Designing a nanobody against GTP cyclohydrolase I from Myxococcota

Target sequence: MTRRPADLDRATRAVEDFLDALGVPVSSDPELSETGRRVAEAFASDLLEGYALDPAVILGEATSSSASGLVVVTGIATTAMCPHHLLPASGVVHVGYLPGEKVVGLGAIARLVDCFARRLILQEDLGQRVVDALVAHLGARGAGAVVDLVPTCMTARGGRRHGSRAVTTAYAGVMAADASARQELLAAIAVAGGADGGAGGR

Starting nanobody, numbered sequentially along the chain: QVQLVEYGGGSVQAGGYLRLSCVASGSDFSRYIMGWYRQAPGKERELVASIIIDDVTYYADSVKGRFTISRDNAKNTVYLQMNSLKPEDTAVYYCAALPLRNLSQRYWGQGTQVTVSS

Predicted structure:
Amino acid sequence: MTRRPADLDRATRAVEDFLDALGVPVSSDPELSETGRRVAEAFASDLLEGYALDPAVILGEATSSSASGLVVVTGIATTAMCPHHLLPASGVVHVGYLPGEKVVGLGAIARLVDCFARRLILQEDLGQRVVDALVAHLGARGAGAVVDLVPTCMTARGGRRHGSRAVTTAYAGVMAADASARQELLAAIAVAGGADGGAGGR
Amino acid sequence: QVQLVEYGGGSVQAGGYLRLSCVASGSDFSRYIMGWYRQAPGKERELVASIIIDDVTYYADSVKGRFTISRDNAKNTVYLQMNSLKPEDTAVYYCAALPLRNLSQRYWGQGTQVTVSS
């Protein structure tokens, strides 16, 4: 199926019509004169650009490797768009995989996360699509992700102040089946956070 | 910001057991990797066990099968159950909280002494 290219003029007008229908004075307030265009551009080129990206192409930058140890990329700054109200959720993703015959660089892992995050997507689906793509397109023996986003709809729309369920995990391949593989991932993430070597508490 | 206070240290004979607890306050407990570290005299501090969420844990090889980490989110508390204790487990045990959003900013408790005599 061919993806329909973005029509920024149409998107701009649609945003203006939406705000006008809600009683926002977009045509008469000079501070709002560019809102429709700015929204259309931000969504098309950034927040929803994932629909134009192909995870198989991103992971096609892989190189052959005989490495068998866990590969971990931590602290990937991430914004996803929640499909319920079109509000962002921002935070971090941590990703690890057990290589098959190929590995990819840090940049490709971050782009893979963005590929799935920059869509209308739930946080738990983001993590699962990342790890599934690593198995399916990179040939990883297993993959895991820890996703910690703060959804704006929880904080801005008067939801409960807990935020306690914004952390999700996802696993694929041997990490889905084997607790030891999941434990290895947790250890690698905790070690990455301990780069200071535990030089003493404050 | 999170503040951590450890409880449950003490002296015990080899083969005995202790249960450490660490109470966290001051922020959203669920967004941290919680862990127990230990430091014996003259040694570097080492990770003993950690937990991201209730079902995902890590253990150092030296404690596997003997130690169990768990958490109670309602009480903002993480536990370390230590069974079959050995003299080489003697150390100061530290609770640590590692924010998922910033893995370079770890918070520490003040530590609690565990002494295992033969």

All structures and binding outcomes here are predicted from models of the target with its binder, not measured.

1. Problem: What does R101W do in the binder's CDR3? Solution: Computed binding goes up, making this the current lead. The arginine hydrogen-bonded to the backbone of target S90, whereas the tryptophan only grazes target V92 and D148. Binder R31 gains packing against target V167, which may matter more than the indole's own contacts.

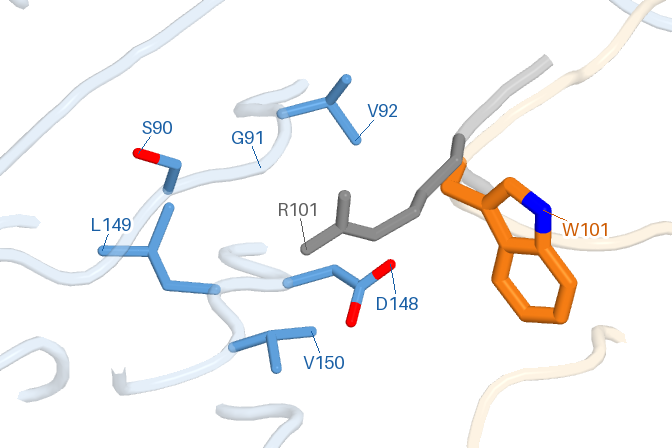
R101W near target S90, V92 and D148, with the old side chain gray, the new one orange and target residues blue. Only one of the repeated predictions is pictured each time, with dashes for its possible hydrogen bonds; the discussion ignores those that don't recur across predictions.

2. Problem: How does Y59R in CDR2 fare with L103V in CDR3? Solution: The calculation disfavors the pair. Neither residue at 59 holds a steady contact. The shorter valine keeps target H94 and G193 but loses T74, while binder I33, V56 and Y58 lose target L186. Poorer packing is a plausible cause.

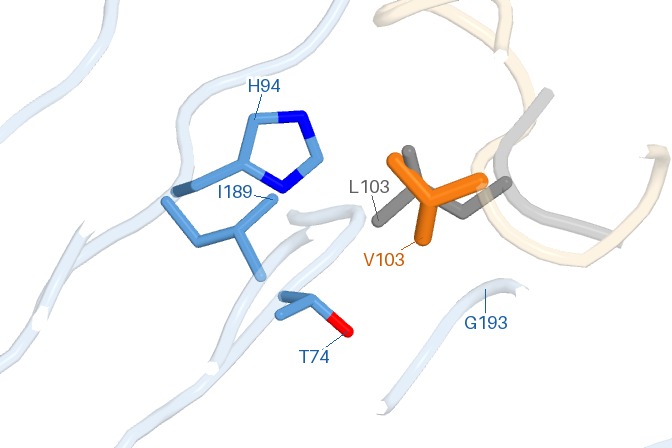
L103V beside target T74, H94 and G193.

3. Problem: What follows from S30Q and R31S in CDR1, together with L103Q? Solution: Computed binding falls sharply, and no reliable pose emerges. Binder S30 was peripheral, but R31 formed a salt bridge with target D148, and L103 packed against target T74, H94 and G193. Removing the charge or making the leucine polar could each be costly.

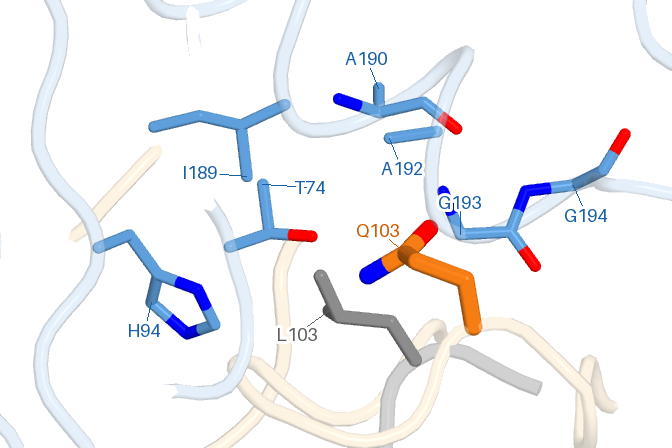
L103Q laid onto the earlier pose, near target T74, H94 and I189.

4. Problem: Does D28S in CDR1 matter? Solution: It is predicted to be neutral and is not kept. The serine hydrogen-bonds to target R165, where the aspartate had no steady contact. Such a bond may merely replace one with water.

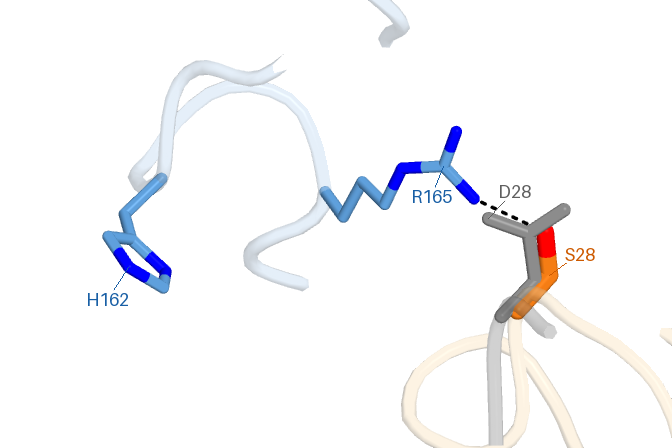
D28S near target H162 and R165.

5. Problem: What happens with L100Y and S104H in CDR3? Solution: Computed binding goes down. The tyrosine keeps leucine's backbone hydrogen bond to target H94 and its packing on V146, D148 and V167, and position 104 still just brushes target G193. However, the pose shifts and binder Y58 loses target L186 and A187, perhaps to accommodate the ring.

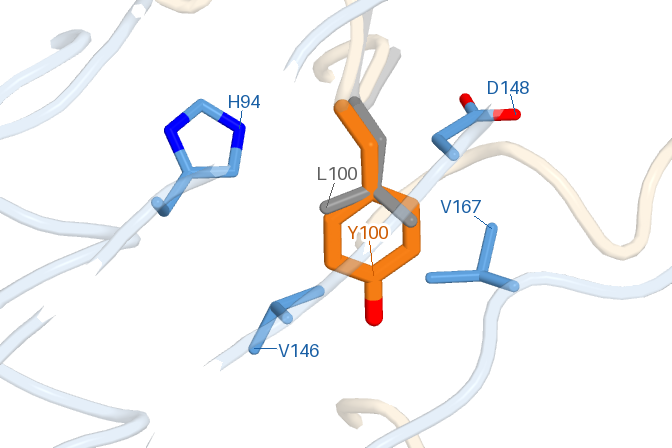
L100Y among target H94, V146, D148 and V167.

6. Problem: What is the effect of I52L in CDR2 with Q105K in CDR3? Solution: The calculation favors the pair, and both enter the current lead. Leucine packs on target V146 and L186 as isoleucine did, and position 105 has no steady contact either way. Leucine's branching may fit better, but the contacts do not explain the gain.

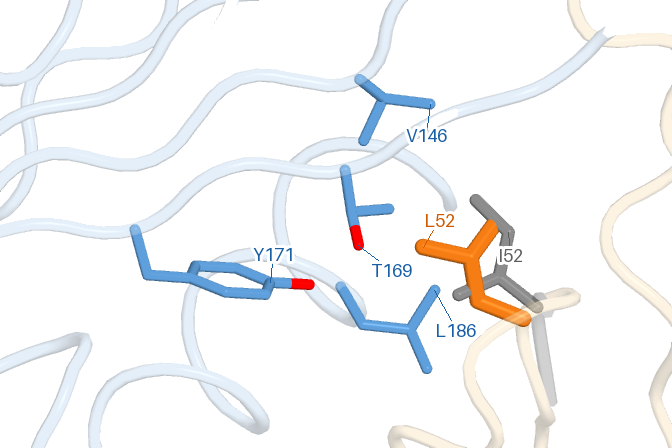
I52L near target V146 and L186.

7. Problem: How does R31H fare on its own? Solution: It is predicted to be strongly deleterious, leaving no dependable pose. The arginine packed on target D148 and V167 and paired with the D148 charge. Histidine, shorter and mostly uncharged, probably cannot replace that salt bridge in this setting.

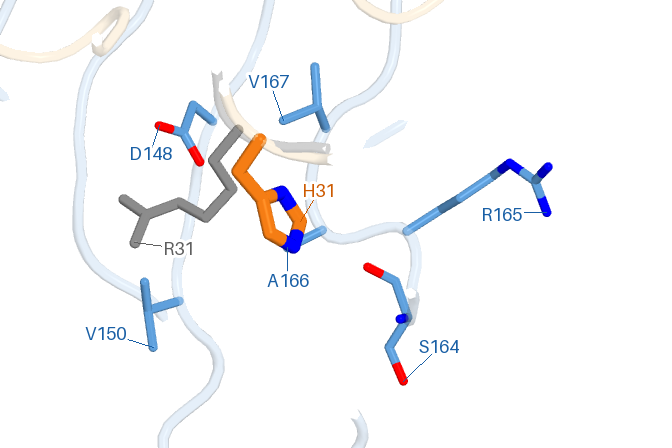
R31H laid onto the earlier pose, near target D148, R165 and V167.

8. Problem: What do L98M and R106T do in CDR3? Solution: Computed binding drops steeply, and the binder cannot be placed with confidence. Both original residues held target A190 in a helix, L98 by packing and R106 by a hydrogen bond to its backbone. Threonine may be too short for that bond, though neither mutation is tested alone.

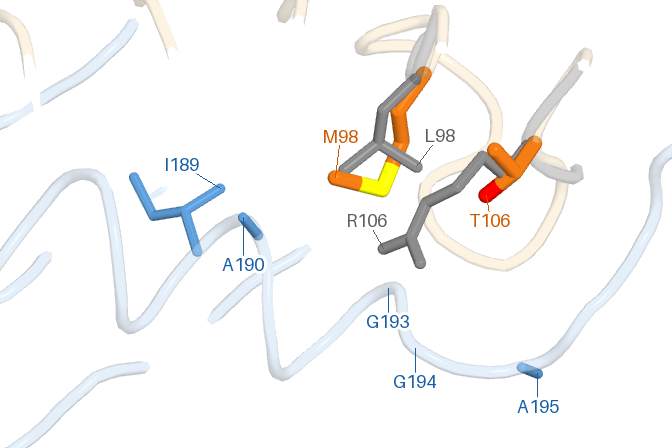
R106T and L98M laid onto the earlier pose, near target A190 and G194.

9. Problem: What if R31H is paired with L98N? Solution: The calculation strongly disfavors this, again without a reliable pose. The binder gives up its salt bridge to target D148 and the leucine against target A190. Since R31H alone did similar damage, little can be said about the asparagine.

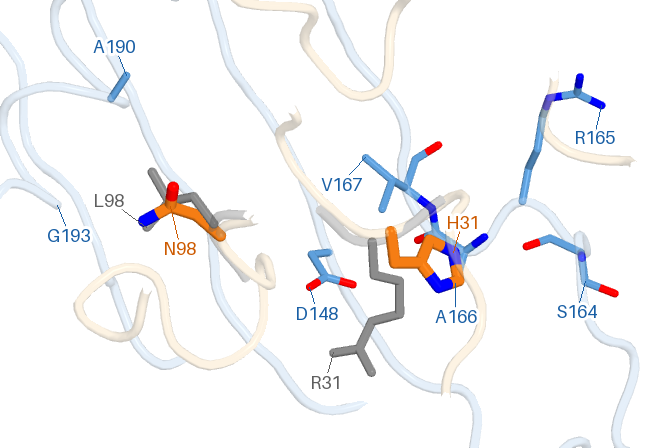
R31H and L98N laid onto the earlier pose, near target D148 and A190.

10. Problem: How do I51M in CDR2 and L100W compare with the current lead? Solution: They are predicted to be deleterious. Position 51 loses its faint touch on target L186. Tryptophan keeps leucine's contacts and adds packing on target H94, but the pose moves, and binder I33 loses target L186 while Y58 loses A187. As with tyrosine, a ring at 100 may be too bulky.

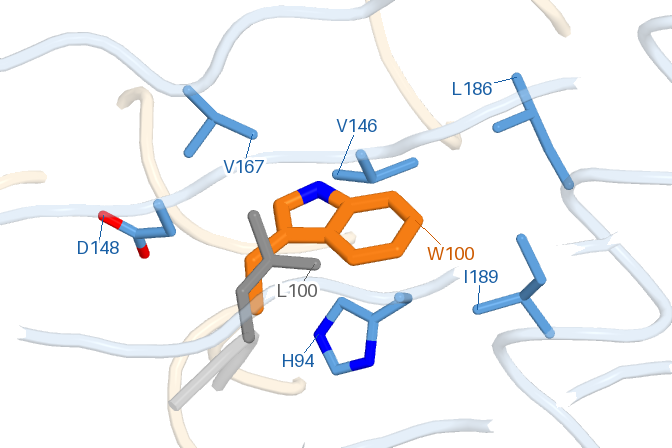
L100W among target H94, V146, D148 and V167.

11. Problem: What does I53L alone do in CDR2? Solution: Computed binding goes far down, with no trustworthy pose. The isoleucine packed against target V167. Moving its branch could disturb that fit here, but the contacts hardly account for so large an effect.

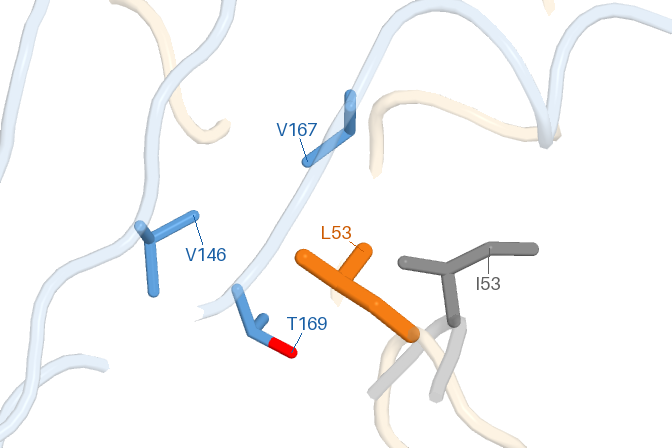
I53L laid onto the earlier pose, near target V146, V167 and T169.

12. Problem: What comes of combining R31H, L98N and W101R? Solution: The set is predicted to be strongly deleterious, although a pose forms. Binder H31 hydrogen-bonds to target D148 and R165, and N98 to the backbone of target A190. Binder R101 packs on target D148 and V150 but lies near positively charged R165. That repulsion, with no salt bridge replacing R31's, may outweigh the new bonds.

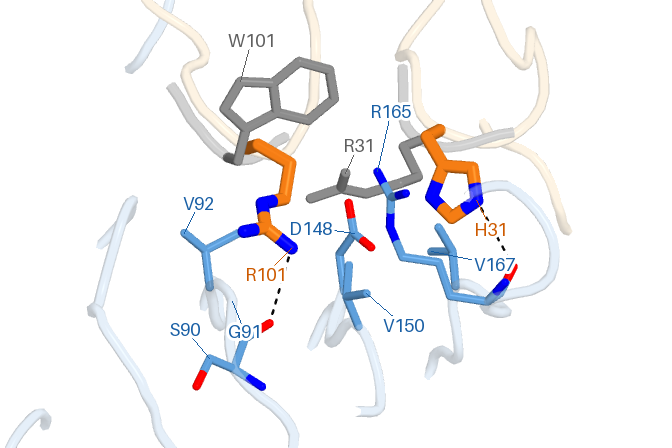
R31H and W101R near target D148, V150 and R165.

13. Problem: What about S50A and I53L in CDR2, with W101R? Solution: Computed binding goes up, and all three join the current lead. Alanine packs on target L186, which serine only grazed, while binder L47 gains target A187 and Y58 gains Q183 and L186. Binder L53 and R101 touch the target only lightly. Removing the hydroxyl may let the helix sit closer, though no trial isolates S50A. Evidently the effect of I53L depends on its company.

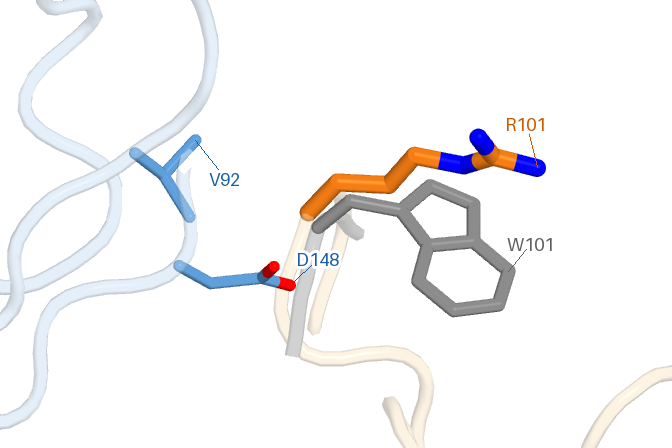
W101R near target V92 and D148.

14. Problem: How does P99W in CDR3 affect the design? Solution: The calculation heavily disfavors it. Neither side chain steadily contacts the target, yet binder R31 loses its packing on target D148. Proline restricts the backbone, so it may shape the loop for its contacting neighbors.

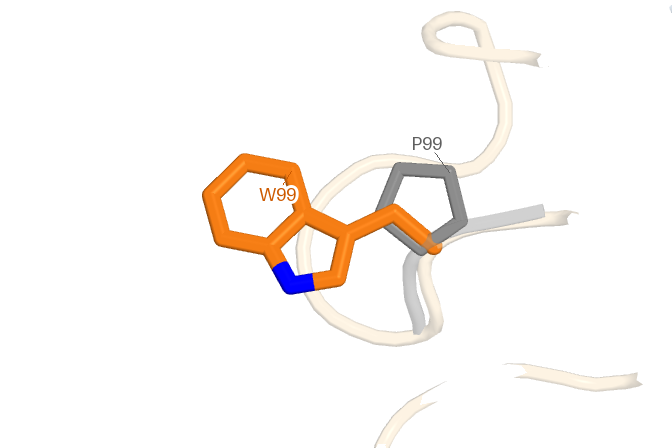
P99W, with no target residue close enough to be drawn.

15. Problem: What do R31H and L98N do in the current lead? Solution: They are predicted to be beneficial and are carried forward. Binder H31 hydrogen-bonds to target D148 and the R165 backbone, and packs on V167. Binder N98 trades packing on target A190 for a hydrogen bond to its backbone. The salt bridge to target D148 passes to binder R101, plausibly freeing position 31 from that job. This design differs from trial 12 only by S50A and I53L, so those mutations together change the predicted result.

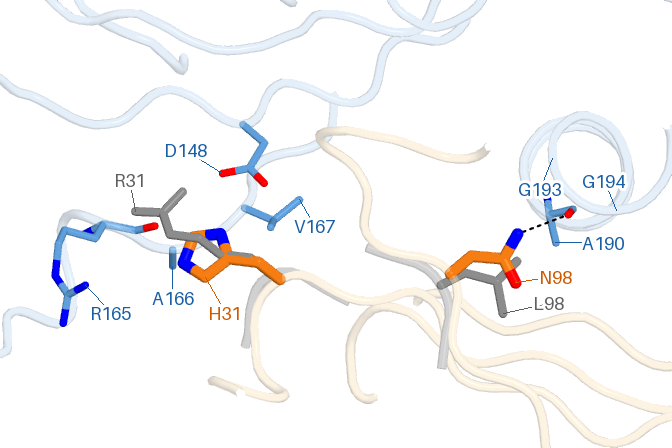
R31H and L98N near target D148, R165, V167 and A190.

16. Problem: What results from I51G and Y59F in CDR2? Solution: Computed binding goes down. Before and after, position 51 only skims target L186, and position 59 target Q183. The contacts offer little explanation, but glycine might loosen the binder's own fold.

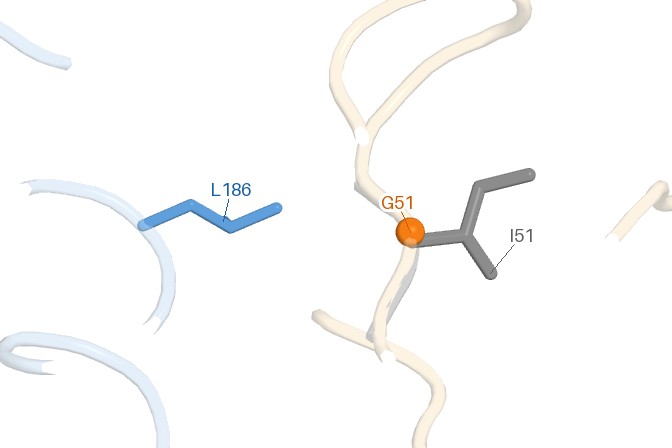
I51G near target L186.

17. Problem: How does L52F fare in CDR2? Solution: It is predicted to be severely deleterious. The phenylalanine keeps target V146 and exchanges V167 for L186, while binder I33 and A50 both lose target L186. The ring seems to crowd out its neighbors, and new hydrogen bonds elsewhere do not compensate.

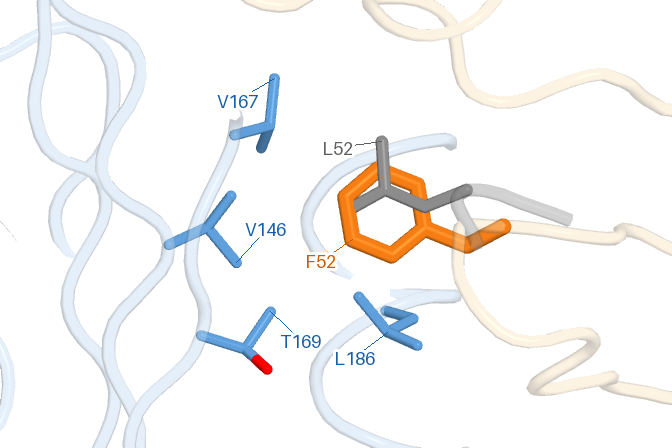
L52F among target V146, V167 and L186.

18. Problem: What is the effect of A50F with L52V? Solution: Computed binding falls a long way. Binder F50 packs on target A190 and V191 instead of L186, and V52 on target L186 instead of V146 and V167. The pose shifts, and binder I33 loses target L186 and I189. The ring may be too large, the valine too short, or both.

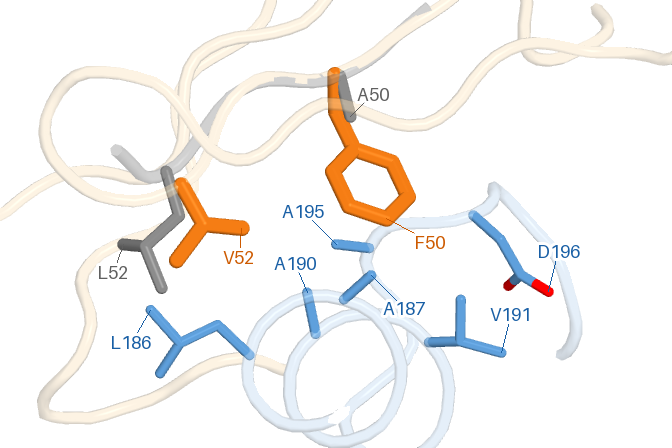
A50F and L52V, with the old binder laid onto the new pose, near target L186, A190 and V191.

The best design comes from trial 15. It carries R31H, S50A, I52L, I53L, L98N and Q105K, with position 101 back to arginine. Its modelled interface is confident, and its predicted binding is far better than the start's.

Final sequence: QVQLVEYGGGSVQAGGYLRLSCVASGSDFSHYIMGWYRQAPGKERELVAAILLDDVTYYADSVKGRFTISRDNAKNTVYLQMNSLKPEDTAVYYCAANPLRNLSKRYWGQGTQVTVSS

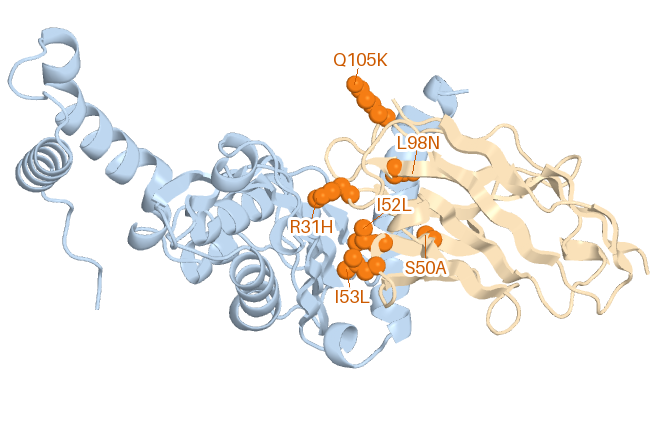
The final complex, with the target pale blue, the binder pale orange and side chains that differ from the start as orange spheres.

The predictions favor a close nonpolar fit along the target helix bearing L186, A187, I189 and A190, supplied by binder I33, L47, a small A50, V56 and Y58. Against the target's strands and adjoining loops, they favor leucines: binder L52 on V146 and V167, L100 beside them with a backbone hydrogen bond to H94, and L103 on T74 and H94.

Target D148 appears to want a positive partner, provided by binder R31 or R101. Histidine at 31 is favored only where R101 makes that salt bridge. Binder N98 and R106 add hydrogen bonds to the backbone of target A190.

The predictions argue against replacing binder P99 with tryptophan or placing an aromatic ring at 52. With less certainty, because these mutations came with others, they also disfavor rings at 50 and 100, a shorter or polar residue at 103, and the loss of I51 or R106.